Mutating a minibinder against archaeal Rpo7

The target was the archaeal DNA-directed RNA polymerase subunit Rpo7.

Target sequence: MFVIVEVEEVVGISPKDFGKDLGPVVLSNLKRQYEGSVDEELGYVSLVLEARVDPVGKLMPRDGSTYHRCTFRLLSYFPEPQEVVPGEVVEITDFGCFVRVGPVDGLLHISQITDDFISYDEKNNMLVGRKTGRKLTVGDDVRARVVAVSLSAGGAGKIGLTTRQPYLGKLEWIEEEKAKAVQASVGSG

Starting minibinder sequence: MLKMYQKLKTEKKTYSLEIEGDDKAKELFIYDLDNPDEPPKVKRFKADFQKEALKAAVEYVEELEQ

Predicted structure:
């Protein structure tokens, strides 16, 4: 889920930026440093929203930079185990598919898609259920559960997904499942 | 038609964000999950990318919380 994270940190201003407006310089530097990064405590950083920088800094004799206390706010994505998330299929492979969830991709392994036997149709670039004839292809909207999260600094991290539970999977499959449940409850009621 | 559903948690509230539309015009629906009986707030915007749409949504949520 996306969260707003507030961070307090000391930031350096290079001598080349002396005389410029401090706010825009710091914001630009923080965007370059943080946007698109992965951090165990901050998650997947999507945006630097704003920054407030103390105009009074300390000059460090060794490098000539000034160092300022800064408070800034991030829009971060934290995949949490057991969270149900929306996503879009962006790649099909013979071992499953990659699903874009928020700012990142998760793996929906072929064994985690359905109870049906799934085969890879290379010619049409899709995954097909043997019994149901259900198809999964690039651009499909899915609802998935996060089952594994591994965040590592300097890497993309790893997210494992499943749709092998009631009311998960491709959105059209979920609508079919809901329609069946409504008919069953009317018939039993 | 393009639909995008996300959850956003601020220090004050949790929201469900629904963004609908095409690449030229999008509508943002903001549901306050802590007050589910309230109608969603709606804002129209232009965005070329998901990231720009998320930025617009966060900015509007922050205005609402002011």
């Amino acid at each position: 889920m996306f969260v707003i994270v507030e961070v307090e940190e000391v930031v350096g201003i290079s001598p080349k930026d002396f005389g410029k407006d401090l706010g825009p310089v710091v914001l630009s530097n923080l965007k370059r440093q943080y946007e698109g990064s992965v951090d165990e405590e901050l998650g997947y950083v999507s945006l630097v929203l704003e920054a407030r920088v103390d105009p009074v800094g300390k000059l460090m004799p060794r490098d000539g930079s000034t160092y300022h206390r800064c408070t800034f706010r991030l829009l971060s994505y934290f995949p949490e185990p057991q969270e149900v998330v929306p996503g879009e299929v962006v790649e099909i492979t013979d071992f499953g598919c990659f699903v874009r969830v928020g700012p990142v991709d998760g793996l929906l392994h072929i064994s985690q898609i359905t109870d049906d036997f799934i085969s890879y149709d290379e010619k049409n670039n899709m995954l097909v259920g043997r019994k149901t004839g259900r198809k999964l292809t690039v651009g499909d909207d899915v609802r998935a559960r996060v089952v594994a999260v591994s965040l590592s600094a300097g890497g993309a991290g790893k997210i494992g997904l499943t749709t092998r539970q009631p009311y998960l999977g491709k959105l059209e499959w979920i609508e079919e499942e809901k329609a069946k449940a409504v008919q069953a409850s009317v018939g039993s009621g | 038609m393009l639909k995008m559903y996300q959850k956003l948690k601020t220090e004050k509230k949790t929201y469900s964000l629904e963004i609908e539309g095409d690449d030229k015009a999008k509508e943002l629906f903001i549901y306050d999950l802590d007050n589910p009986d309230e109608p969603p707030k709606v804002k129209r915007f232009k965005a070329d990318f998901q990231k720009e749409a998320l930025k617009a949504a966060v900015e509007y949520v922050e205005e609402l919380e002011q």

All interfaces here were generated by computer, and the effects on binding were predicted from them rather than measured.

1. The first mutant put tyrosine in place of both Lys9, on the binder's first strand, and Glu62, on its helix. Neither had known contacts, because the starting design, which served as the current lead, could not be docked reliably. The substitutions were predicted to reduce affinity for the target. The mutant's position was just as uncertain, leaving no structural explanation.

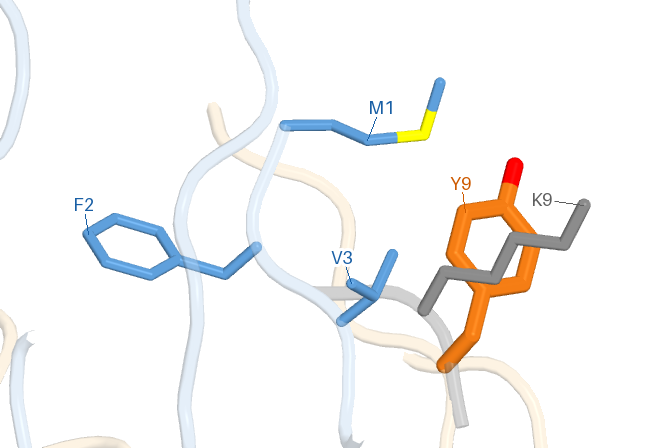
Tyrosine in place of binder Lys9 is shown with target Met1, Phe2 and Val3, with old side chains gray, new ones orange and target residues blue. Throughout, dashed lines are the polar contacts of just the one model drawn; the text counts only contacts that most of the models share.

2. Serine in place of Lys7 and phenylalanine in place of Lys9 removed two positive charges from the still unplaced first strand. The predicted result was a binder likely looser than the current lead. No dependable binding mode emerged to show why.

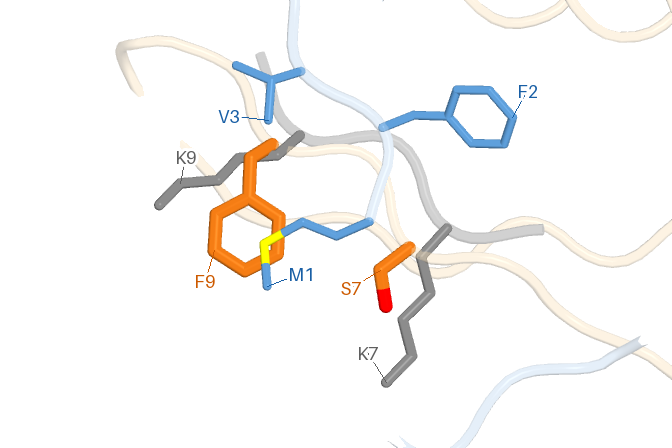
Serine in place of binder Lys7 and phenylalanine in place of Lys9 are shown with target Met1, Phe2 and Val3.

3. Isoleucine in place of Lys7 and arginine in place of Leu8 swapped the order of a charged and a nonpolar side chain, neither with an established partner. Scoring suggested poorer binding to the target. The complex remained too uncertain to interpret.

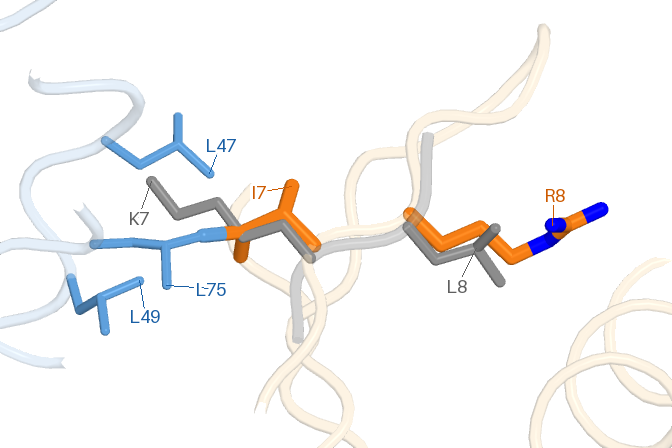
Isoleucine in place of binder Lys7 and arginine in place of Leu8 are shown with target Leu47, Leu49 and Leu75, the old binder overlaid on the new pose.

4. This mutant had alanine in place of Lys9 and arginine in place of the helix residue Lys55, again with no known contacts to lose. The substitutions were predicted to be about neutral for affinity. Its placement was also unresolved, and the starting design remained the current lead.

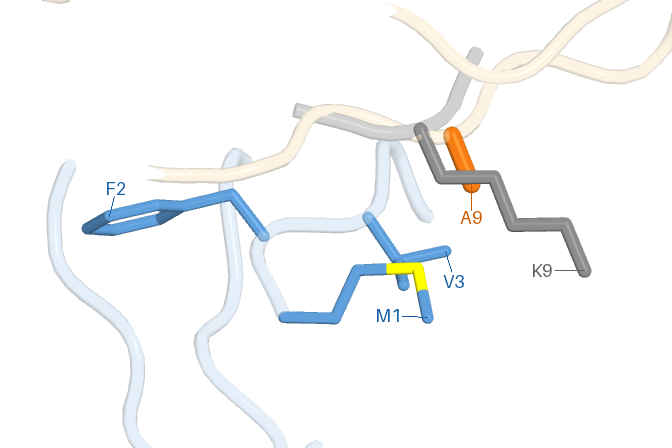
Alanine in place of binder Lys9 is shown with target Met1, Phe2 and Val3.

5. Methionine went in place of Tyr5 and alanine in place of Gln6, two first-strand residues without defined partners. The calculation gave a binder likely tighter than the current lead, and both mutations were kept. A credible complex now appeared, with Met5 against target Pro86 and Ala6 against target Phe2. A flexible side chain beside a small one may have let the strand settle onto these nonpolar residues, though the two contributions could not be separated.

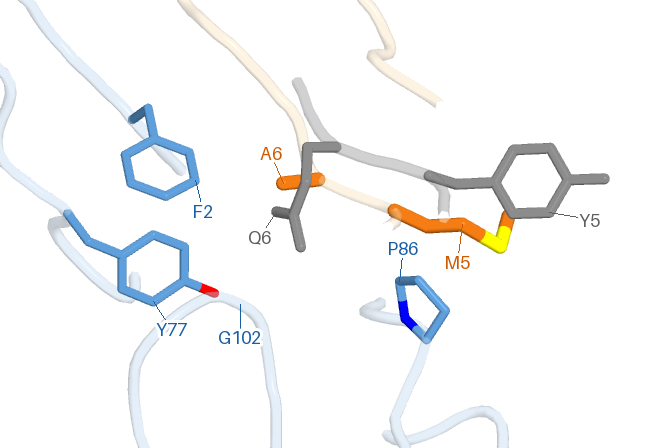
Methionine in place of binder Tyr5 and alanine in place of Gln6 are shown with target Phe2, Tyr77, Pro86 and Gly102.

6. On the helix, isoleucine was tried in place of Leu54 and alanine in place of Val58. Leu54 had rested on target Phe2 and Leu75, and Val58 on target Leu49 and Leu75. Scoring suggested much poorer binding. The model no longer placed the binder reliably. Reshaping one side chain and shortening the other plausibly spoiled the fit to this hydrophobic patch.

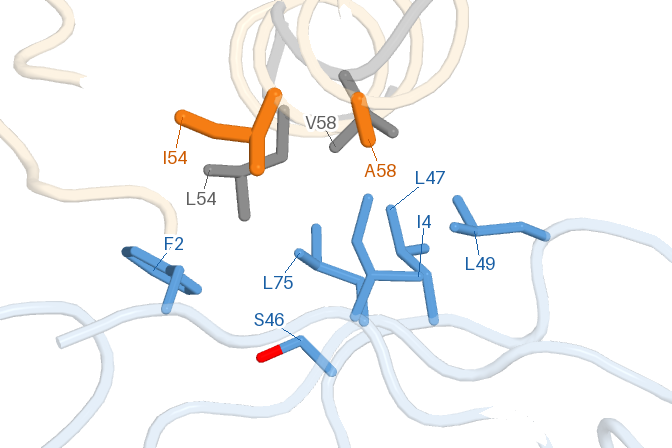
Isoleucine in place of binder Leu54 and alanine in place of Val58 are shown with target Phe2, Ile4, Ser46, Leu47, Leu49 and Leu75.

7. Phenylalanine in place of Leu8 and tryptophan in place of Val58 enlarged two interface residues. Leu8 had touched target Phe2, while Val58 had met target Leu49 and Leu75. The substitutions were predicted to reduce affinity sharply. The binding mode became uncertain again. Tryptophan may have been too bulky for a space that held valine, but the effect of phenylalanine alone was unknown.

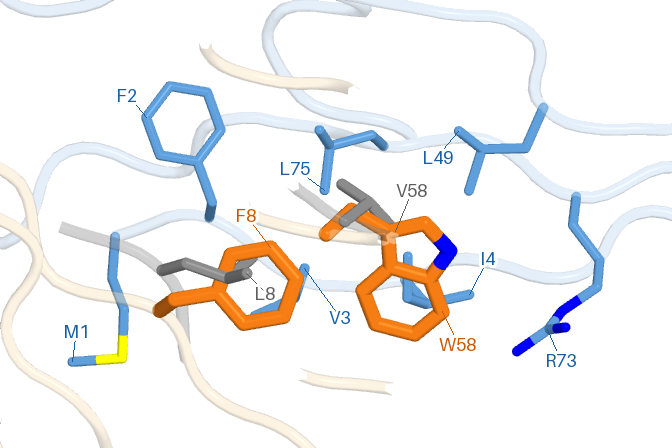
Phenylalanine in place of binder Leu8 and tryptophan in place of Val58 are shown with target Phe2, Ile4, Leu49, Leu75 and nearby residues.

8. This mutant carried asparagine in place of Lys7, whose backbone had hydrogen-bonded to that of target Phe2, and tyrosine in place of Leu8, which had leaned on the same residue. The modelled binder was likely far tighter, and it became the current lead. Asn7 kept the backbone bond, touched target Met1 and added a hydrogen bond to the backbone of target Val84. Tyr8 covered target Phe2, Ile4 and Leu75. Binder Met4 also gained target Phe2 and Gly102, and Met5 gained Gly87. A short polar side chain and a broad ring probably anchored the strand together.

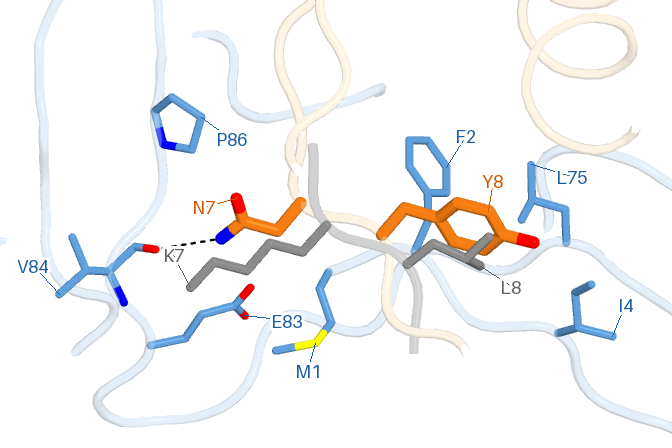
Asparagine in place of binder Lys7 and tyrosine in place of Leu8 are shown with target Met1, Phe2, Ile4, Leu75, Glu83, Val84 and Pro86.

9. Glutamate was put in place of Met4, which had lain against target Phe2 and Gly102, and arginine in place of Lys51, a helix residue that had formed a salt bridge with target Glu35 and touched Leu47. Scoring suggested far poorer binding. Glu4 instead met target Pro86 and paired with Arg143, while Arg51 found no stable partner. Binder Met5 lost target Glu88 and its backbone bond to Gly102, and Leu54 lost target Leu47. The new salt bridge apparently could not repay this wider disruption.

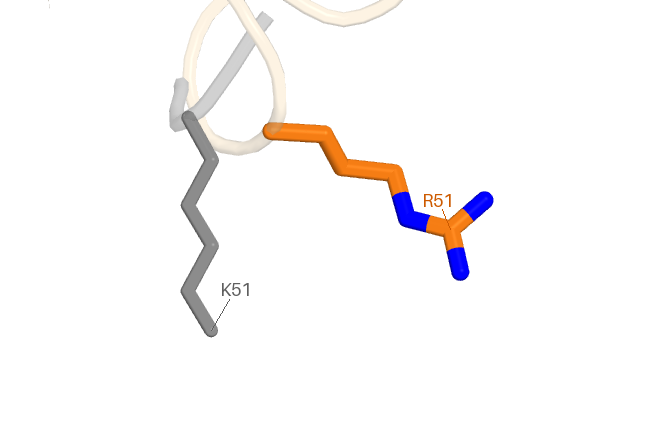
Arginine in place of binder Lys51 is shown with the old binder overlaid on the new pose and no target residue close enough to draw.

10. Lysine returned in place of Asn7, and isoleucine went in place of Tyr8. The asparagine had engaged target Met1, Phe2 and Val84, and the tyrosine Phe2, Ile4 and Leu75. The substitutions were predicted to reduce affinity greatly. Lys7 retained only the backbone bond to Phe2, and Ile8 did not reach Ile4. Binder Met4 and Met5 also shed contacts, so the strand seemed less well seated overall.

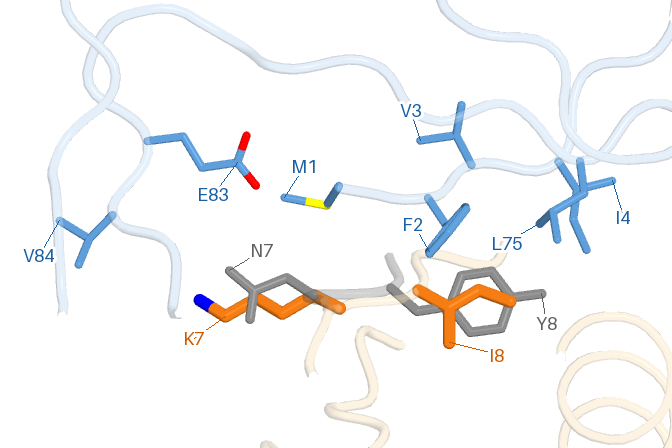
Lysine in place of binder Asn7 and isoleucine in place of Tyr8 are shown with target Met1, Phe2, Ile4, Leu75, Val84 and nearby residues.

11. Glutamate in place of Tyr8 was combined with arginine in place of Lys55. The tyrosine had covered target Phe2, Ile4 and Leu75, whereas the lysine had only grazed target Leu47. The prediction was a binder likely much looser than the current lead. No trustworthy complex remained. Glutamate was the likelier cause, since burying a charge against nonpolar side chains is costly.

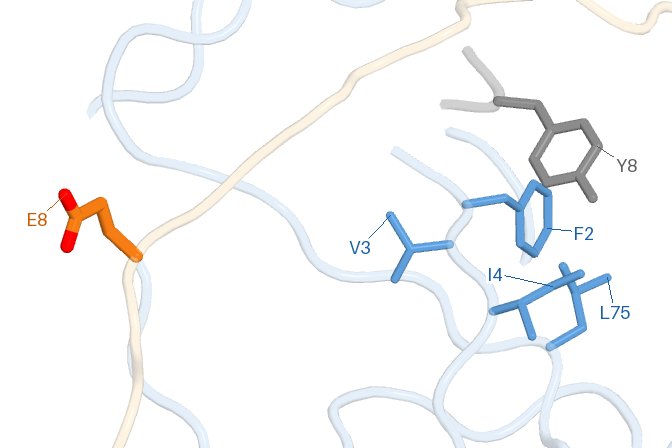
Glutamate in place of binder Tyr8 is shown with target Phe2, Val3, Ile4 and Leu75, the mutant overlaid on the earlier design's pose.

12. Isoleucine went in place of Glu20, a second-strand residue with no lasting target contact, and leucine in place of Lys55, which had skimmed target Leu47. Scoring suggested better binding, making this mutant the current lead. Ile20 still had no steady partner, and Leu55 only brushed target Leu47 and Leu49. Farther away, binder Lys3, Met4 and Met5 gained contact with target Glu88, Pro103 and Asp141, respectively. Leucine may have suited the nonpolar surroundings, but the local contacts did not really explain the gain.

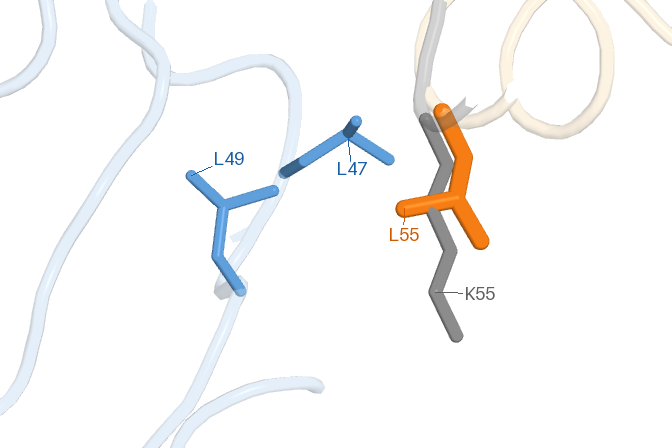
Leucine in place of binder Lys55 is shown with target Leu47 and Leu49.

13. This mutant had tyrosine in place of Met4, which had touched target Phe2, Gly102 and Pro103, and leucine in place of Ala6, which had sat against Phe2. The substitutions were predicted to reduce affinity severely. The binder could no longer be positioned with confidence. Either larger side chain might have crowded Phe2 and pushed the strand away.

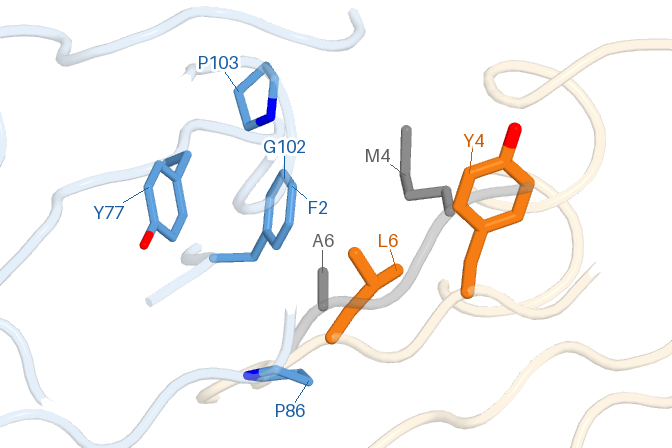
Tyrosine in place of binder Met4 and leucine in place of Ala6 are shown with target Phe2, Tyr77, Pro86, Gly102 and Pro103.

14. Isoleucine was placed at Lys3, and arginine in place of Tyr8. The lysine had touched target Glu88 and paired with Asp141, and the tyrosine had spanned target Phe2, Ile4 and Leu75. The computed outcome was a binder likely far looser than the current lead. Its placement was unreliable. Both mutations looked mismatched, one removing a positive charge from an acidic site and the other bringing one to a hydrophobic site.

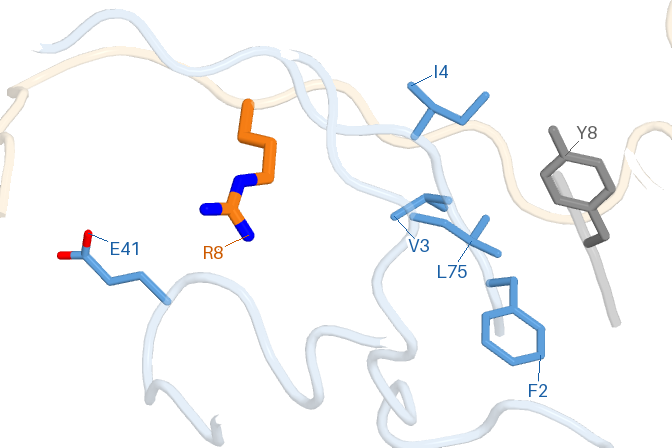
Arginine in place of binder Tyr8 is shown with target Phe2, Val3, Ile4, Glu41 and Leu75, the mutant overlaid on the earlier design's pose.

15. Leucine in place of Tyr8 accompanied phenylalanine in place of Glu62. Tyr8 had occupied the target's Phe2, Ile4 and Leu75 patch, and Glu62 had formed a salt bridge with target Arg73. Scoring suggested poorer binding. Leu8 reached only Phe2, while Phe62 met target Ile4 and Leu49, and binder Leu55 settled onto Leu47. Binder Lys3, Met4 and Asn7 each lost a contact. Extra packing from the helix apparently did not make up for the missing ring and salt bridge.

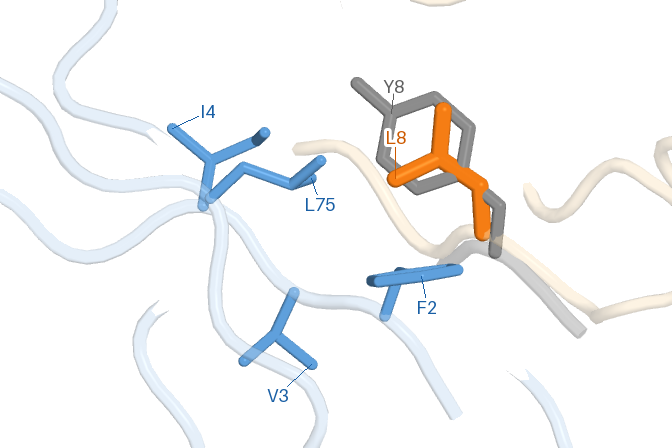
Leucine in place of binder Tyr8 is shown with target Phe2, Val3, Ile4 and Leu75.

16. Methionine went in place of Lys3, the partner of target Glu88 and Asp141, and leucine in place of Met4, which had contacted target Phe2, Gly102 and Pro103. The substitutions were predicted to reduce affinity substantially. Met3 held no steady contact, and Leu4 kept Phe2 and Gly102 but missed Pro103. Binder Met5 lost both acidic residues, and Asn7 lost target Met1. Without the charge and the longer side chain, this end of the strand probably loosened.

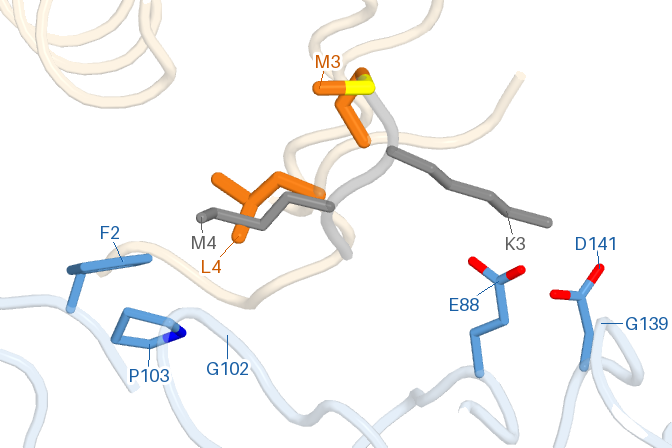
Methionine in place of binder Lys3 and leucine in place of Met4 are shown with target Phe2, Glu88, Gly102, Pro103, Gly139 and Asp141.

17. On the second strand, glutamate went in place of Ser16, which had scarcely reached target Pro86, and glutamine in place of Glu18, which had sat near the like-charged target Asp141. The model gave a binder likely tighter than the current lead, and both mutations were adopted. Glu16 lay against Pro86 and formed a salt bridge with target Arg143, which Gln18 touched lightly. Although binder Val58 lost target Leu49, moving the negative charge plausibly traded a repulsion for an attraction.

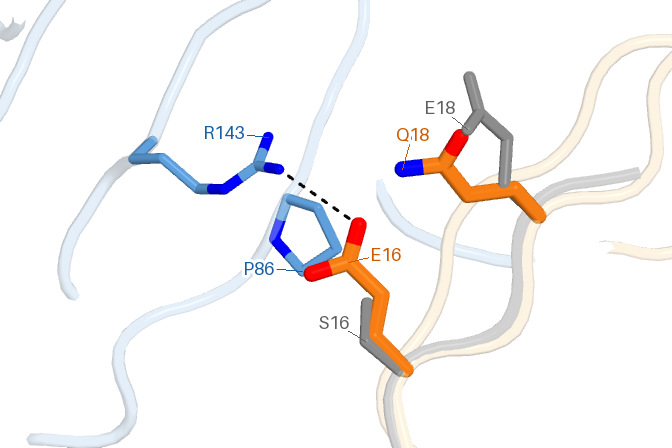
Glutamate in place of binder Ser16 and glutamine in place of Glu18 are shown with target Pro86 and Arg143.

18. Glutamine in place of Lys3 was paired with isoleucine in place of Met5. Lys3 had formed salt bridges with target Glu88 and Asp141. Met5 had stretched across target Pro86, Gly87, Glu88 and Asp141, its backbone bonded to Gly102. Scoring suggested poorer binding. Gln3 had no stable partner, and Ile5 kept all but the two acidic residues. Binder Leu2 gained target Glu88 and Val58 regained Leu49, but Met4 and Asn7 lost contacts. Lost charge and shorter reach were the likely causes.

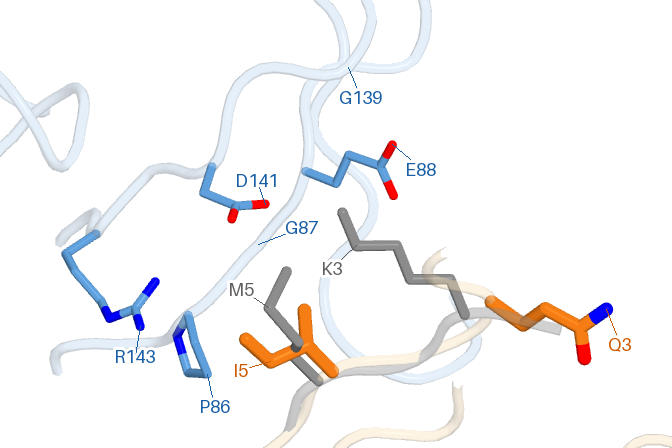
Glutamine in place of binder Lys3 and isoleucine in place of Met5 are shown with target Pro86, Gly87, Glu88, Gly139, Asp141 and Arg143.

Mutant 17 was the best design overall, predicted to bind far better than the start and with a confidently modelled interface. It combined Met5, Ala6, Asn7, Tyr8, Glu16, Gln18, Ile20 and Leu55.

Final sequence: MLKMMANYKTEKKTYELQIIGDDKAKELFIYDLDNPDEPPKVKRFKADFQKEALLAAVEYVEELEQ

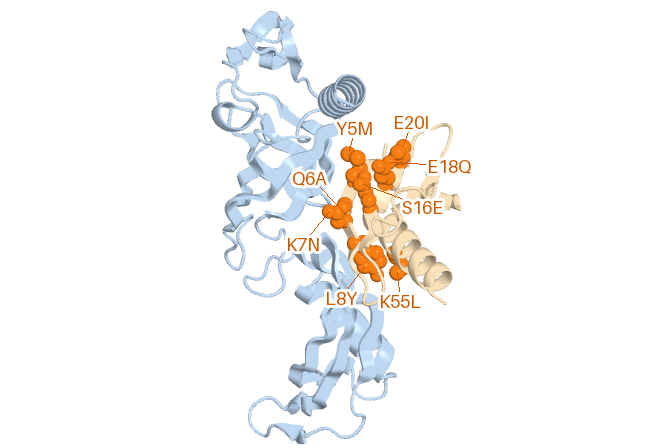
The final complex is shown with the target pale blue, the binder pale orange and side chains that differ from the start as orange spheres.

For this target, the predictions favored a binder strand held by backbone hydrogen bonds, from positions 7 and 9 to target Phe2 and from position 5 to Gly102. Its preferred side chains were flexible methionines at 4 and 5, a small alanine at 6, asparagine at 7 to hydrogen-bond with target Glu83 and Val84, and tyrosine at 8 over target Phe2, Ile4 and Leu75. Binder Leu54 and Val58 completed this hydrophobic cover from the helix. Around it, the models favored complementary charges: binder Lys3 with target Glu88 and Asp141, Glu16 with Arg143, and Lys51 with Glu35.

Because mutations came in pairs, these preferences remained inferences. The predictions argued against removing the charge at binder position 3, enlarging 4 and 6 together, resizing 58, putting a charged or smaller residue at 8, and leaving an acidic side chain beside target Asp141.